# Design Review: A Helical Minibinder Against a Sulfur Carrier Subunit

## The target and the starting design

The target was the molybdopterin synthase sulfur carrier subunit from a Poribacteria bacterium, possibly a single domain of it. Proteins of this family carry the sulfur used to build molybdopterin, the organic part of the molybdenum cofactor.

Target sequence: MGFYFCLISLICFNSRKVCRAMATIAIPSLMQKLTNGANQVVVEGKTLREVVNNLEAAYPGFKDRLCEGDRIRPGISVYIDGVMTREGMHQPISETANIHFVPAVSGG

The binder was an 80-residue minibinder: two long helices joined by a short loop, then a second loop and a third helix rich in basic residues.

Starting design: SIKREILRGFIELERLLNYMEKNGASEELLDELFKLIRRAAVMVINHMQGAMSSKMVRRNIRAIRRERRKVARKVRRELQ

Modelled complex:
């Protein structure tokens, strides 16, 4: 179980302020090469815009796949804690949000 | 080892936090330090998930250490 489990437990126990505004992003399989094969990542953000910006900063290439200009591409649905967002980039993110980006059309 | 580097980084952040709390550092500076601790936690979680390589982790540790030093300097100036 090891070192990382102990470290994360210590951080979570002693740093409640640290867990604020941390979103878990489920990465679509077609985009997982951008995250080195990982199927989920954590990013900071209080809004979807912040999350997308921080996702791009950490893993270049996501905005080209998720966005058209300053908004989410029409072919991408965004689910936050199982609920599809209707507010676009201004959507507030809870402190422990789980976010899914669901492409409407499969592409290779 | 990368694990030792990660642990040392968190120990350094915790020491500065304890010093700041004992000496009554401003909320603005405390918020800056909490942002660094959060950045470090995000780094560890993403490393565990396989999204962040050891090279990326070391780069992030160096950046966090630099920012911690800036906060420490601000704290010393504030408490003068």
């Amino acid at each position: 179980m090891g070192f990382y489990f102990c470290l994360i437990s210590l951080i979570c126990f002693n740093s409640r302020k640290v867990c604020r505004a941390m979103a878990t992003i489920a990465i679509p399989s077609l985009m997982q090469k951008l995250t080195n094969g990982a199927n989920q990542v954590v990013v900071e953000g209080k809004t979807l815009r912040e999350v997308v910006n921080n996702l791009e900063a950490a893993y270049p290439g996501f905005k080209d796949r998720l966005c058209e200009g300053d908004r989410i591409r029409p072919g991408i649905s965004v689910y936050i804690d199982g609920v599809m967002t209707r507010e676009g980039m201004h959507q507030p993110i809870s402190e422990t949000a789980n976010i899914h980006f669901v492409p409407a059309v499969s592409g290779g | 080892s990368i694990k030792r580097e990660i642990l040392r980084g968190f120990i350094e952040l915790e020491r500065l936090l304890n010093y700041m709390e004992k000496n009554g550092a401003s909320e603005e500076l405390l918020d800056e330090l909490f942002k660094l601790i959060r950045r470090a936690a995000v780094m560890v979680i993403n490393h565990m998930q396989g999204a962040m390589s050891s090279k990326m982790v070391r780069r992030n540790i160096r950046a966090i250490r630099r920012e911690r030093r800036k906060v420490a300097r601000k704290v010393r100036r504030e408490l003068q």

How this design sat on the target was an open question. The model gave it no placement that could be trusted, so its contacts could not be described. Every structure and every effect on binding reported here was computed, from how a structure prediction model scored the interface, and none was measured.

## The faces of the two long helices

The first variant carried phenylalanine 10 to tyrosine, in the binder's helix 1. It was predicted to bind about as well as the starting design, which stayed the incumbent. Neither version was placed with confidence, so no contacts could be compared. Tyrosine keeps the aromatic ring and adds a hydroxyl, a modest change that may explain the small effect.

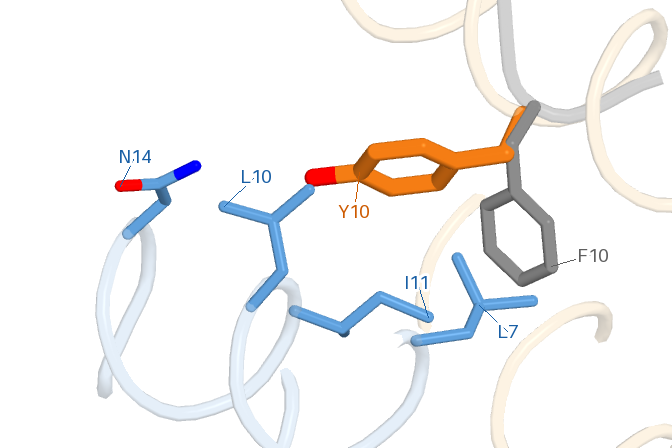
Phenylalanine 10 to tyrosine, with the old side chain in gray, the new one in orange and the target's Leu7, Leu10, Ile11 and Asn14 in blue. Only one of the repeated predictions is pictured each time, with dashes for its possible hydrogen bonds; the description keeps to bonds found in a majority of the models.

The next variant changed asparagine 46 to phenylalanine, late in helix 2. It was disfavored by the calculation, and the incumbent stayed. Again there was no reliable pose on either side. The mutation swapped a polar amide for a large greasy ring, and losing that polarity was possibly the cost.

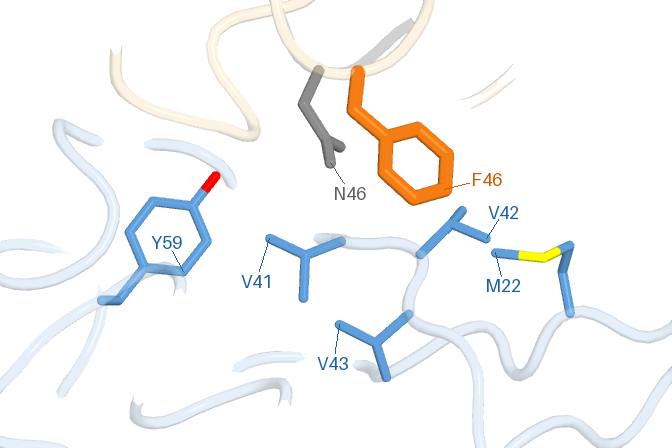
Asparagine 46 to phenylalanine, near the target's Met22, Val41, Val42, Val43 and Tyr59.

Three mutations then came together: lysine 3 to glutamate in helix 1, with glutamate 32 to glutamine and phenylalanine 34 to alanine in helix 2. Computed binding went down, and the incumbent was kept. The variant reversed one charge, neutralized another and removed an aromatic ring. With no trusted pose, the loss could not be assigned to any of them.

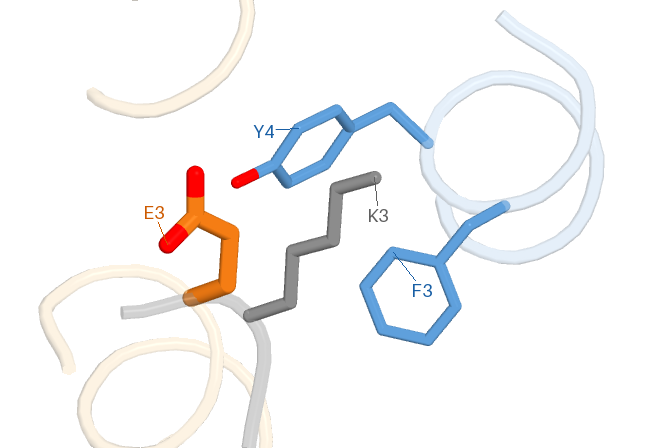
Lysine 3 to glutamate, near the target's Phe3 and Tyr4.

Another group followed: alanine 41 to leucine and glutamine 49 to histidine in helix 2, and alanine 51 to histidine in the loop after it. This variant was less likely to bind, by the model, and did not replace the incumbent. All three mutations added bulk or a ring, but without a dependable pose nothing showed which one mattered.

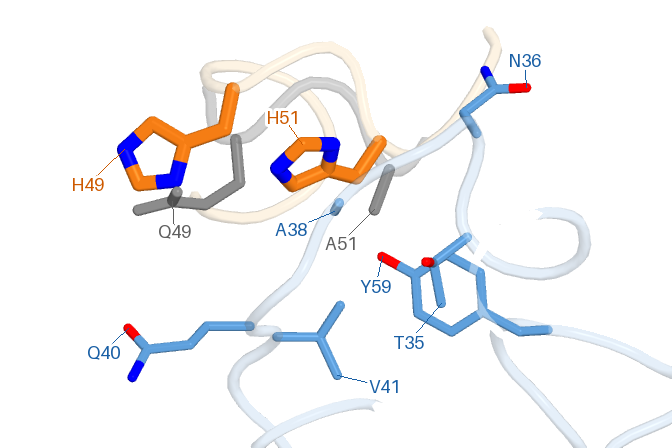
Glutamine 49 and alanine 51, both to histidine, near the target's Thr35, Asn36, Ala38, Gln40, Val41 and Tyr59.

Lysine 3 to glutamate and phenylalanine 34 to alanine were also tried as a pair, leaving glutamate 32 alone. Predicted binding was weaker than the incumbent's, which was retained. The change at position 32 was therefore not needed for a loss. Whether the reversed charge or the missing ring was responsible stayed unresolved, as neither was tested alone and no contacts could be read.

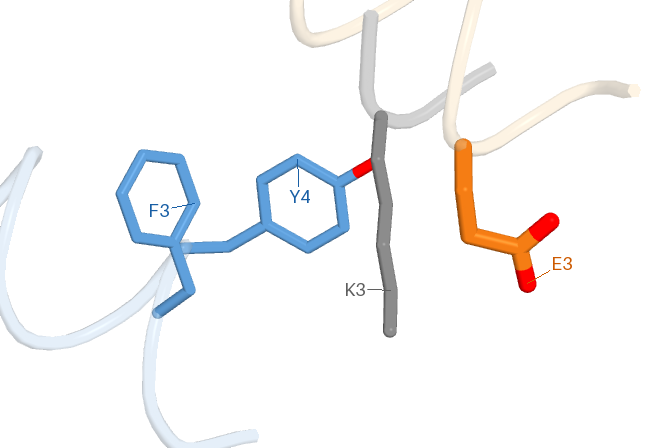
Lysine 3 to glutamate, as tried in the paired variant, near the target's Phe3 and Tyr4.

## The end of helix 1 and the start of helix 2

This variant combined glutamate 14 to methionine in helix 1, alanine 25 to valine in the first loop and lysine 35 to serine in helix 2. It was favored by the calculation and became the new incumbent. Its pose could now be read with confidence. Met14 lay against the target's Ile11, Ser35 only grazed the target's Glu44, and Val25 made no steady contact. Replacing a charged side chain with a greasy one beside an isoleucine probably helped, though the three mutations were not separated.

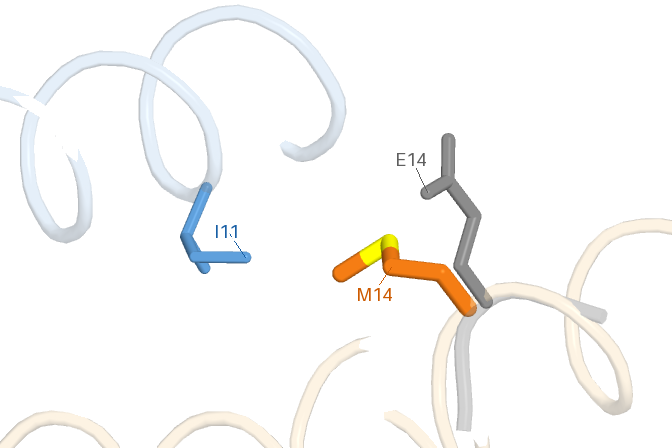
Glutamate 14 to methionine, near the target's Ile11.

## The second loop and the polar contacts beside it

Next came glutamate 27 to valine, at the start of helix 2, with alanine 51 to glycine in the second loop. The variant was predicted to bind far more weakly, and the incumbent stood. In the incumbent, Glu27 formed a salt bridge with the target's Lys17, while Ala51 rested on the target's Tyr59 and hydrogen-bonded to Asn36 through its own backbone. The variant had no reliable pose. Valine cannot form a salt bridge, which may have contributed, but the pair was not split.

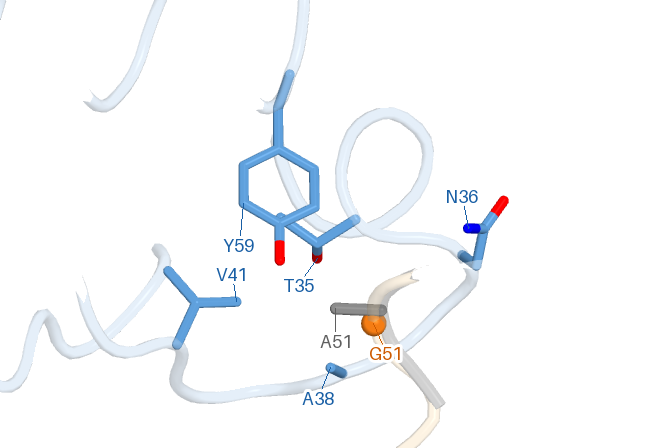
Alanine 51 to glycine, near the target's Thr35, Asn36, Ala38, Val41 and Tyr59.

The neighboring loop residue was changed by itself, glycine 50 to tyrosine. Computed binding fell, so the incumbent was kept. Gly50 had lightly touched the target's Thr35, Asn36 and Ala38, and the tyrosine variant was not placed with confidence. A large ring probably fit poorly where the smallest residue had sat close to the target.

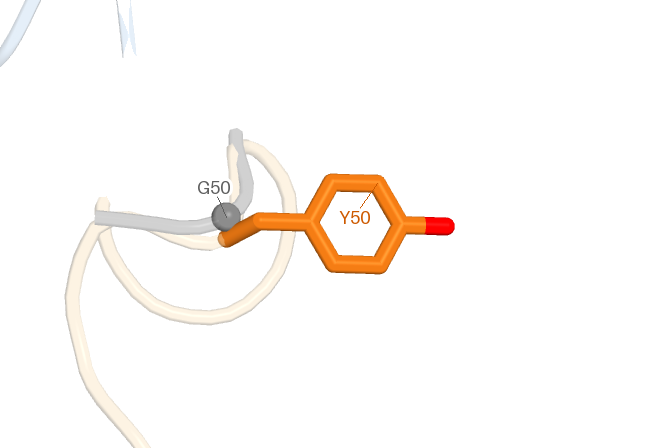
Glycine 50 to tyrosine, with no target residue close enough to be drawn.

A further variant joined phenylalanine 10 to tyrosine, asparagine 46 to glutamine and alanine 51 to lysine. The calculation disfavored it strongly, and the incumbent remained. Phe10 had lain against the target's Leu7 and Ile11. Asn46 had touched Val41 and Val42 of the target, and its side chain had hydrogen-bonded to the backbone of Val42. Ala51 had made the contacts described above. None of these could be traced in the variant. Glutamine keeps the amide but is longer, so it may not have reproduced asparagine's contact; the share of each mutation was unknown.

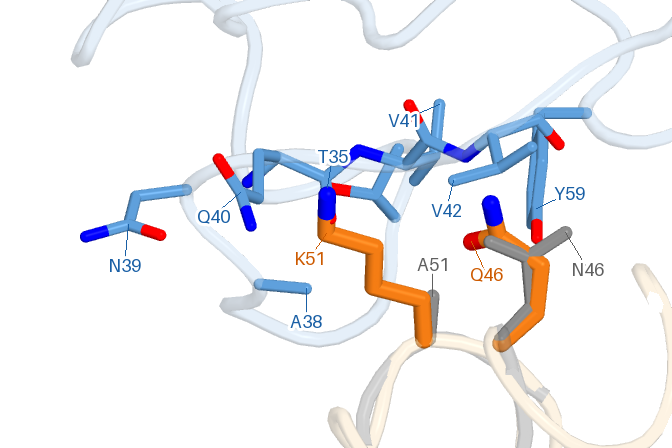
Asparagine 46 to glutamine and alanine 51 to lysine, laid onto the earlier design's pose, near the target's Thr35, Ala38, Asn39, Gln40, Val41, Val42 and Tyr59.

## Phenylalanine 34 and the greasy side of helix 1

Phenylalanine 34 to tyrosine, in helix 2, was tested alone. Predicted binding was essentially level with the incumbent, which stayed in place. Phe34 had sat against the target's Ser15 and Lys17; Tyr34 held on to Lys17 but lost Ser15. Keeping the aromatic ring was probably enough to preserve most of what this position offered.

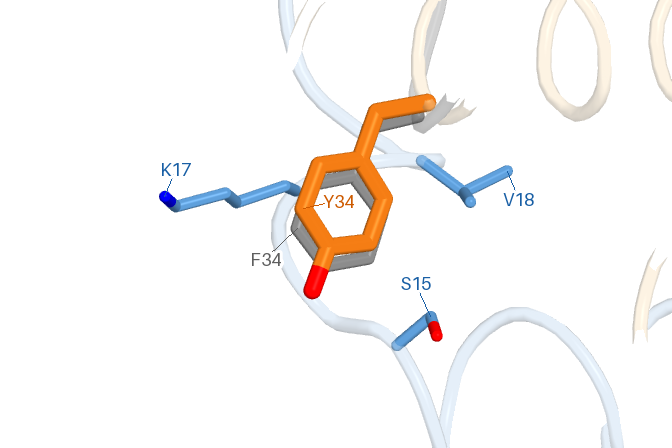
Phenylalanine 34 to tyrosine, near the target's Ser15, Lys17 and Val18.

Methionine 14 to leucine was also a single mutation. The model scored it about even with the incumbent, which was not replaced. Leu14 no longer made steady contact with the target's Ile11, and the binder's Phe34 lost its touch on Ser15. Lost contacts might have been expected to lower the prediction, so they do not explain the level result.

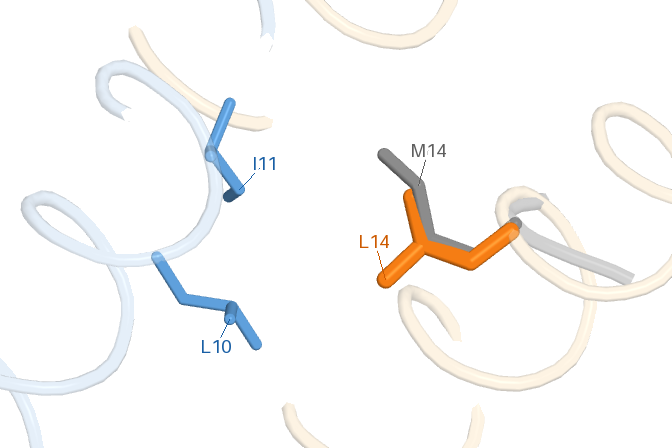
Methionine 14 to leucine, near the target's Leu10 and Ile11.

Three positions on helix 1 then changed together: leucine 7 to methionine, phenylalanine 10 to methionine and methionine 14 to phenylalanine. The calculation saw little difference, and the incumbent stayed. The binder's Leu7 had only brushed the target's Phe3 and Leu7, whereas Met7 lay firmly against Phe3. Met10 kept the contacts with Leu7 and Ile11, and Phe14 kept Ile11. The binder's Val44 also gained the target's Leu7. One greasy side chain had replaced another at each position, which fits the small net effect.

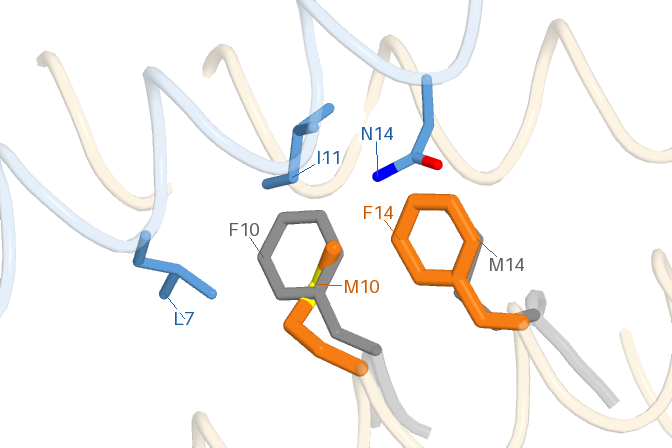
Phenylalanine 10 to methionine and methionine 14 to phenylalanine, near the target's Leu7, Ile11 and Asn14.

## Position 42, facing the target's Met22 and Val42

This variant paired leucine 7 to asparagine in helix 1 with valine 42 to glutamate in helix 2. It was predicted to bind much more weakly, and the incumbent was kept. The binder's Val42 had nestled against the target's Met22 and Val42, and the variant lost its confident pose. A negative charge was probably unwelcome beside those greasy residues, although the added asparagine may also have done harm.

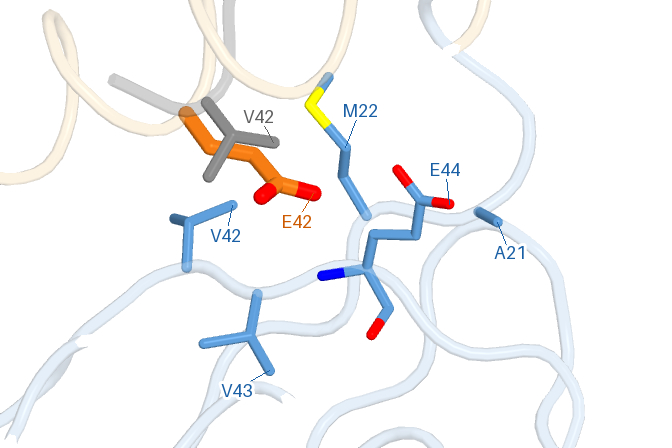
Valine 42 to glutamate, near the target's Ala21, Met22, Val42, Val43 and Glu44.

Valine 42 to alanine was tried alone. Computed binding went up by a large margin, and this variant became the incumbent. Ala42 still lay against Met22 and Val42 of the target. Elsewhere the changes were mixed: the binder's Arg39 gained Asn54, but Phe34 lost Ser15, and Arg38 lost side-chain hydrogen bonds to the backbone of Val18 and Arg20 and sat near the like-charged Arg20 and Lys46. The contacts do not account for so large a gain. A smaller side chain may simply have fit better.

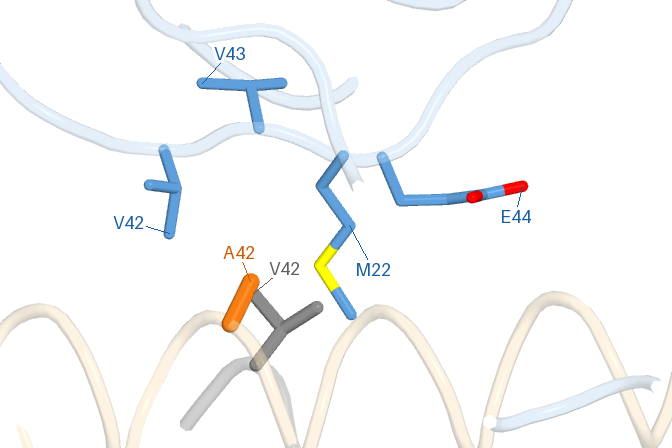
Valine 42 to alanine, near the target's Met22, Val42, Val43 and Glu44.

The following variant set alanine 42 to isoleucine alongside alanine 51 to valine. The model judged it far less likely to bind, and the incumbent held. The contacts of Ala42 could no longer be seen, nor could the hydrogen bond from Ala51's backbone to the target's Tyr59, because the pose was not trustworthy. Extra bulk at position 42 may have been the problem, but position 51 changed too.

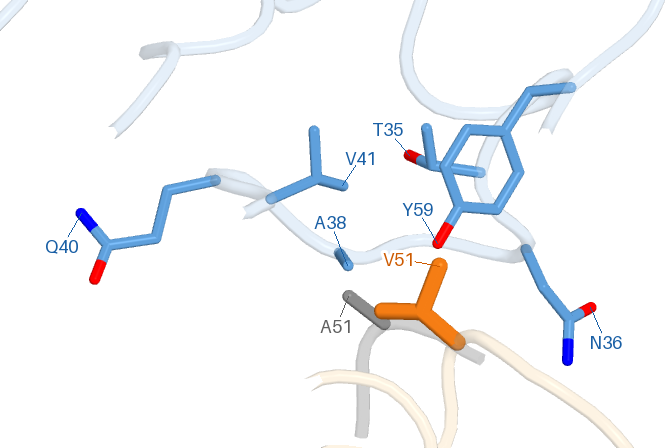
Alanine 51 to valine, near the target's Thr35, Asn36, Ala38, Gln40, Val41 and Tyr59.

Serine 35 to glutamate and alanine 42 to leucine came next, both in helix 2. Predicted binding was weaker, and the incumbent stayed. Leu42 kept Met22 and Val42 and added the target's Val43 and Glu44, so more contact at this spot did not bring a better prediction. Glu35 still just grazed the target's Glu44, and Arg39 lost both Glu44 and Asn54. Placing an acid near the target's own acid was probably unhelpful, but leucine's part could not be separated.

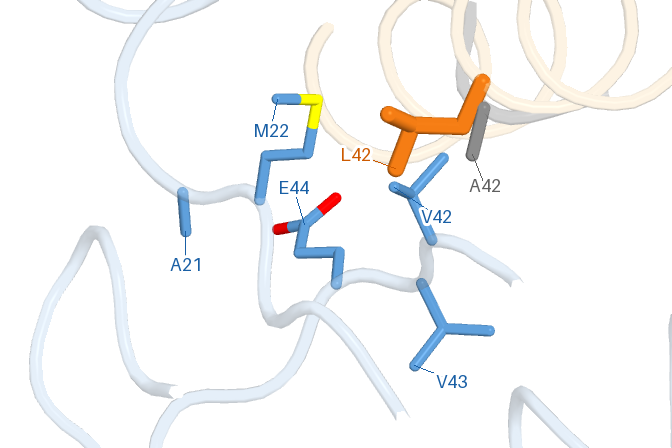
Alanine 42 to leucine, near the target's Ala21, Met22, Val42, Val43 and Glu44.

## Position 41 and the arginines of helix 2

Leucine 33 to glutamine and alanine 41 to methionine, again in helix 2, were combined. The calculation favored this variant, and it became the incumbent. Position 33 made no steady contact before or after. Ala41 had only skimmed the target's Ile8 and Met22, while Met41 lay against Ile8, Ile11 and Val18. The side chain of Arg38 also hydrogen-bonded to the backbone of Val18, Arg20 and Ala21, having given up the backbone of Lys17. The longer greasy side chain likely suited its greasy neighbors, though the two mutations were not tested apart.

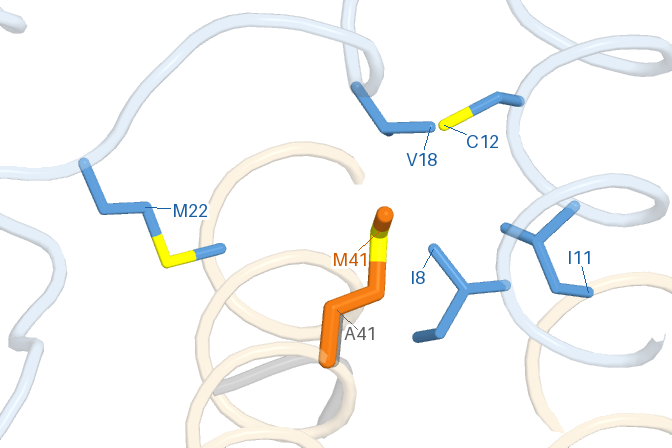
Alanine 41 to methionine, near the target's Ile8, Ile11, Cys12, Val18 and Met22.

Another variant brought together leucine 7 to phenylalanine, phenylalanine 10 to tyrosine and arginine 38 to lysine. It was predicted to bind more weakly than the incumbent, which was retained. On helix 1 there were gains: Phe7 lay against the target's Phe3, and Tyr10 kept Leu7 and Ile11 while adding Leu10 and a hydrogen bond to Asn14. Lys38, however, touched only Val18 and Glu44, without Arg38's hydrogen bonds to the target's backbone or its salt bridge with Glu44. Those polar losses probably outweighed the gains, but the mutations were not isolated.

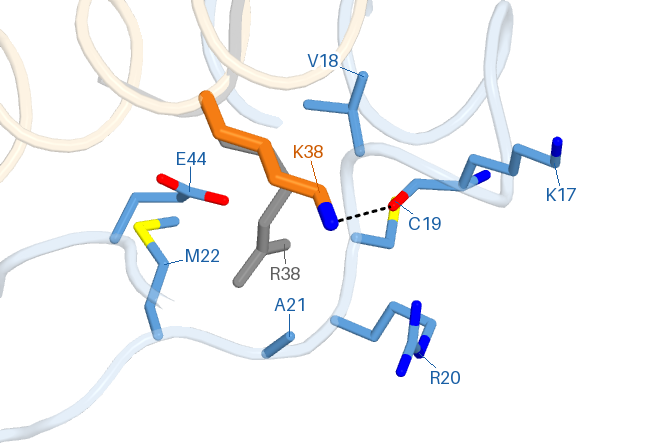
Arginine 38 to lysine, near the target's Lys17, Val18, Cys19, Arg20, Ala21, Met22 and Glu44.

One more variant carried arginine 38 to serine, arginine 39 to glutamate and methionine 41 to isoleucine. The calculation disfavored it heavily, and the incumbent stood. Ile41 kept the greasy contacts of Met41 and added Met22. Ser38 kept a side-chain hydrogen bond to the backbone of Val18 but lost the salt bridge with Glu44, and Glu39 sat near that same acid. New polar contacts appeared elsewhere, including a salt bridge from the binder's Asp31 to the target's Arg20. Trading positive charge for negative beside Glu44 was probably costly, though no single mutation can be blamed.

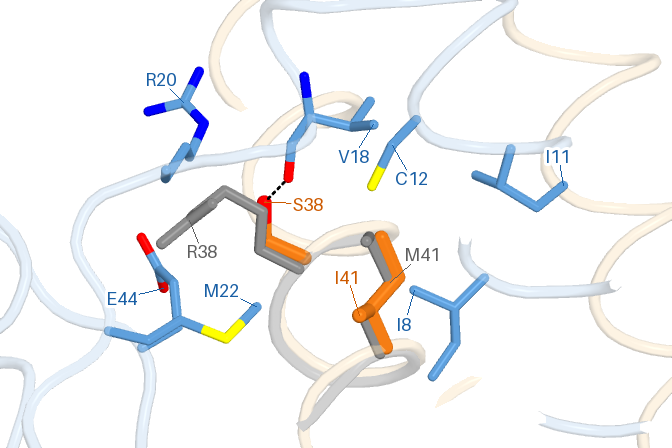
Arginine 38 to serine and methionine 41 to isoleucine, near the target's Ile8, Ile11, Cys12, Val18, Arg20, Met22 and Glu44.

## The final complex

The overall best was the variant with glutamine 33 and methionine 41, built on the earlier gains at positions 14, 25, 35 and 42. It was predicted to bind far more tightly than the starting design, in a confident pose.

Final design: SIKREILRGFIELMRLLNYMEKNGVSEELLDEQFSLIRRAMAMVINHMQGAMSSKMVRRNIRAIRRERRKVARKVRRELQ

Helix 1 laid Lys3, Ile6, Phe10 and Met14 along the target's first helical stretch, from Phe3 to Asn14. Helix 2 supplied the core, with Met41, Ala42, Val44 and Ile45 on greasy residues and Glu27, Arg38, Asn46 and His47 making polar contacts. The second loop held Asn36 and Tyr59 of the target. In helix 3, Arg59 and Asn60 hydrogen-bonded through their side chains to the backbone of Ala58.

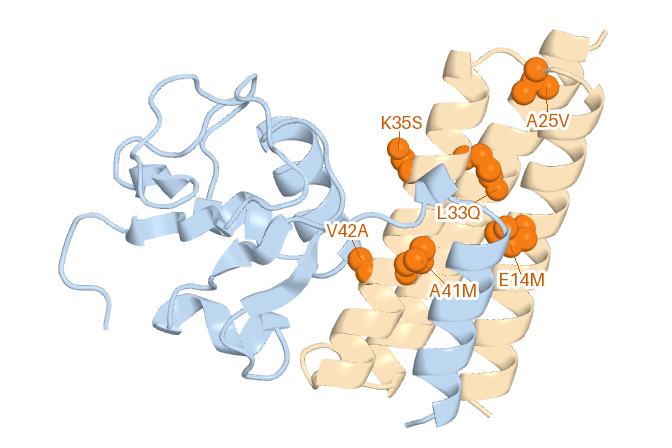
The whole final complex, with the target in pale blue, the binder in pale orange and the side chains that differ from the start as orange spheres.

## What this target wants from a binder

The predictions favor a greasy helix 1 against the target's Leu7 and Ile11. Position 10 accepted phenylalanine or tyrosine, and methionine in a combination. Position 14 accepted methionine, leucine or phenylalanine. At position 34 an aromatic ring is the safer choice: tyrosine matched phenylalanine, while alanine appeared only in disfavored combinations.

Position 42 calls for something small. Alanine was clearly preferred to valine, and glutamate, isoleucine and leucine all came in disfavored combinations. Next door, position 41 seems to suit methionine, with the caveat that it arrived alongside another mutation.

Near the target's Glu44, the predictions favor keeping arginine at positions 38 and 39 and avoiding added acids. Lysine or serine at 38, and glutamate at 39 or 35, appeared only in disfavored combinations. Glutamate 27, opposite Lys17, also looks worth keeping.

Asparagine suits position 46, where phenylalanine alone was disfavored and glutamine fared badly in company. In the second loop, the predictions favor keeping glycine 50, since tyrosine alone lowered computed binding, and alanine 51, since every variant that changed it lost ground, though always with other mutations. The clearest next step is to test the bundled mutations one at a time, starting with positions 38, 41 and 51.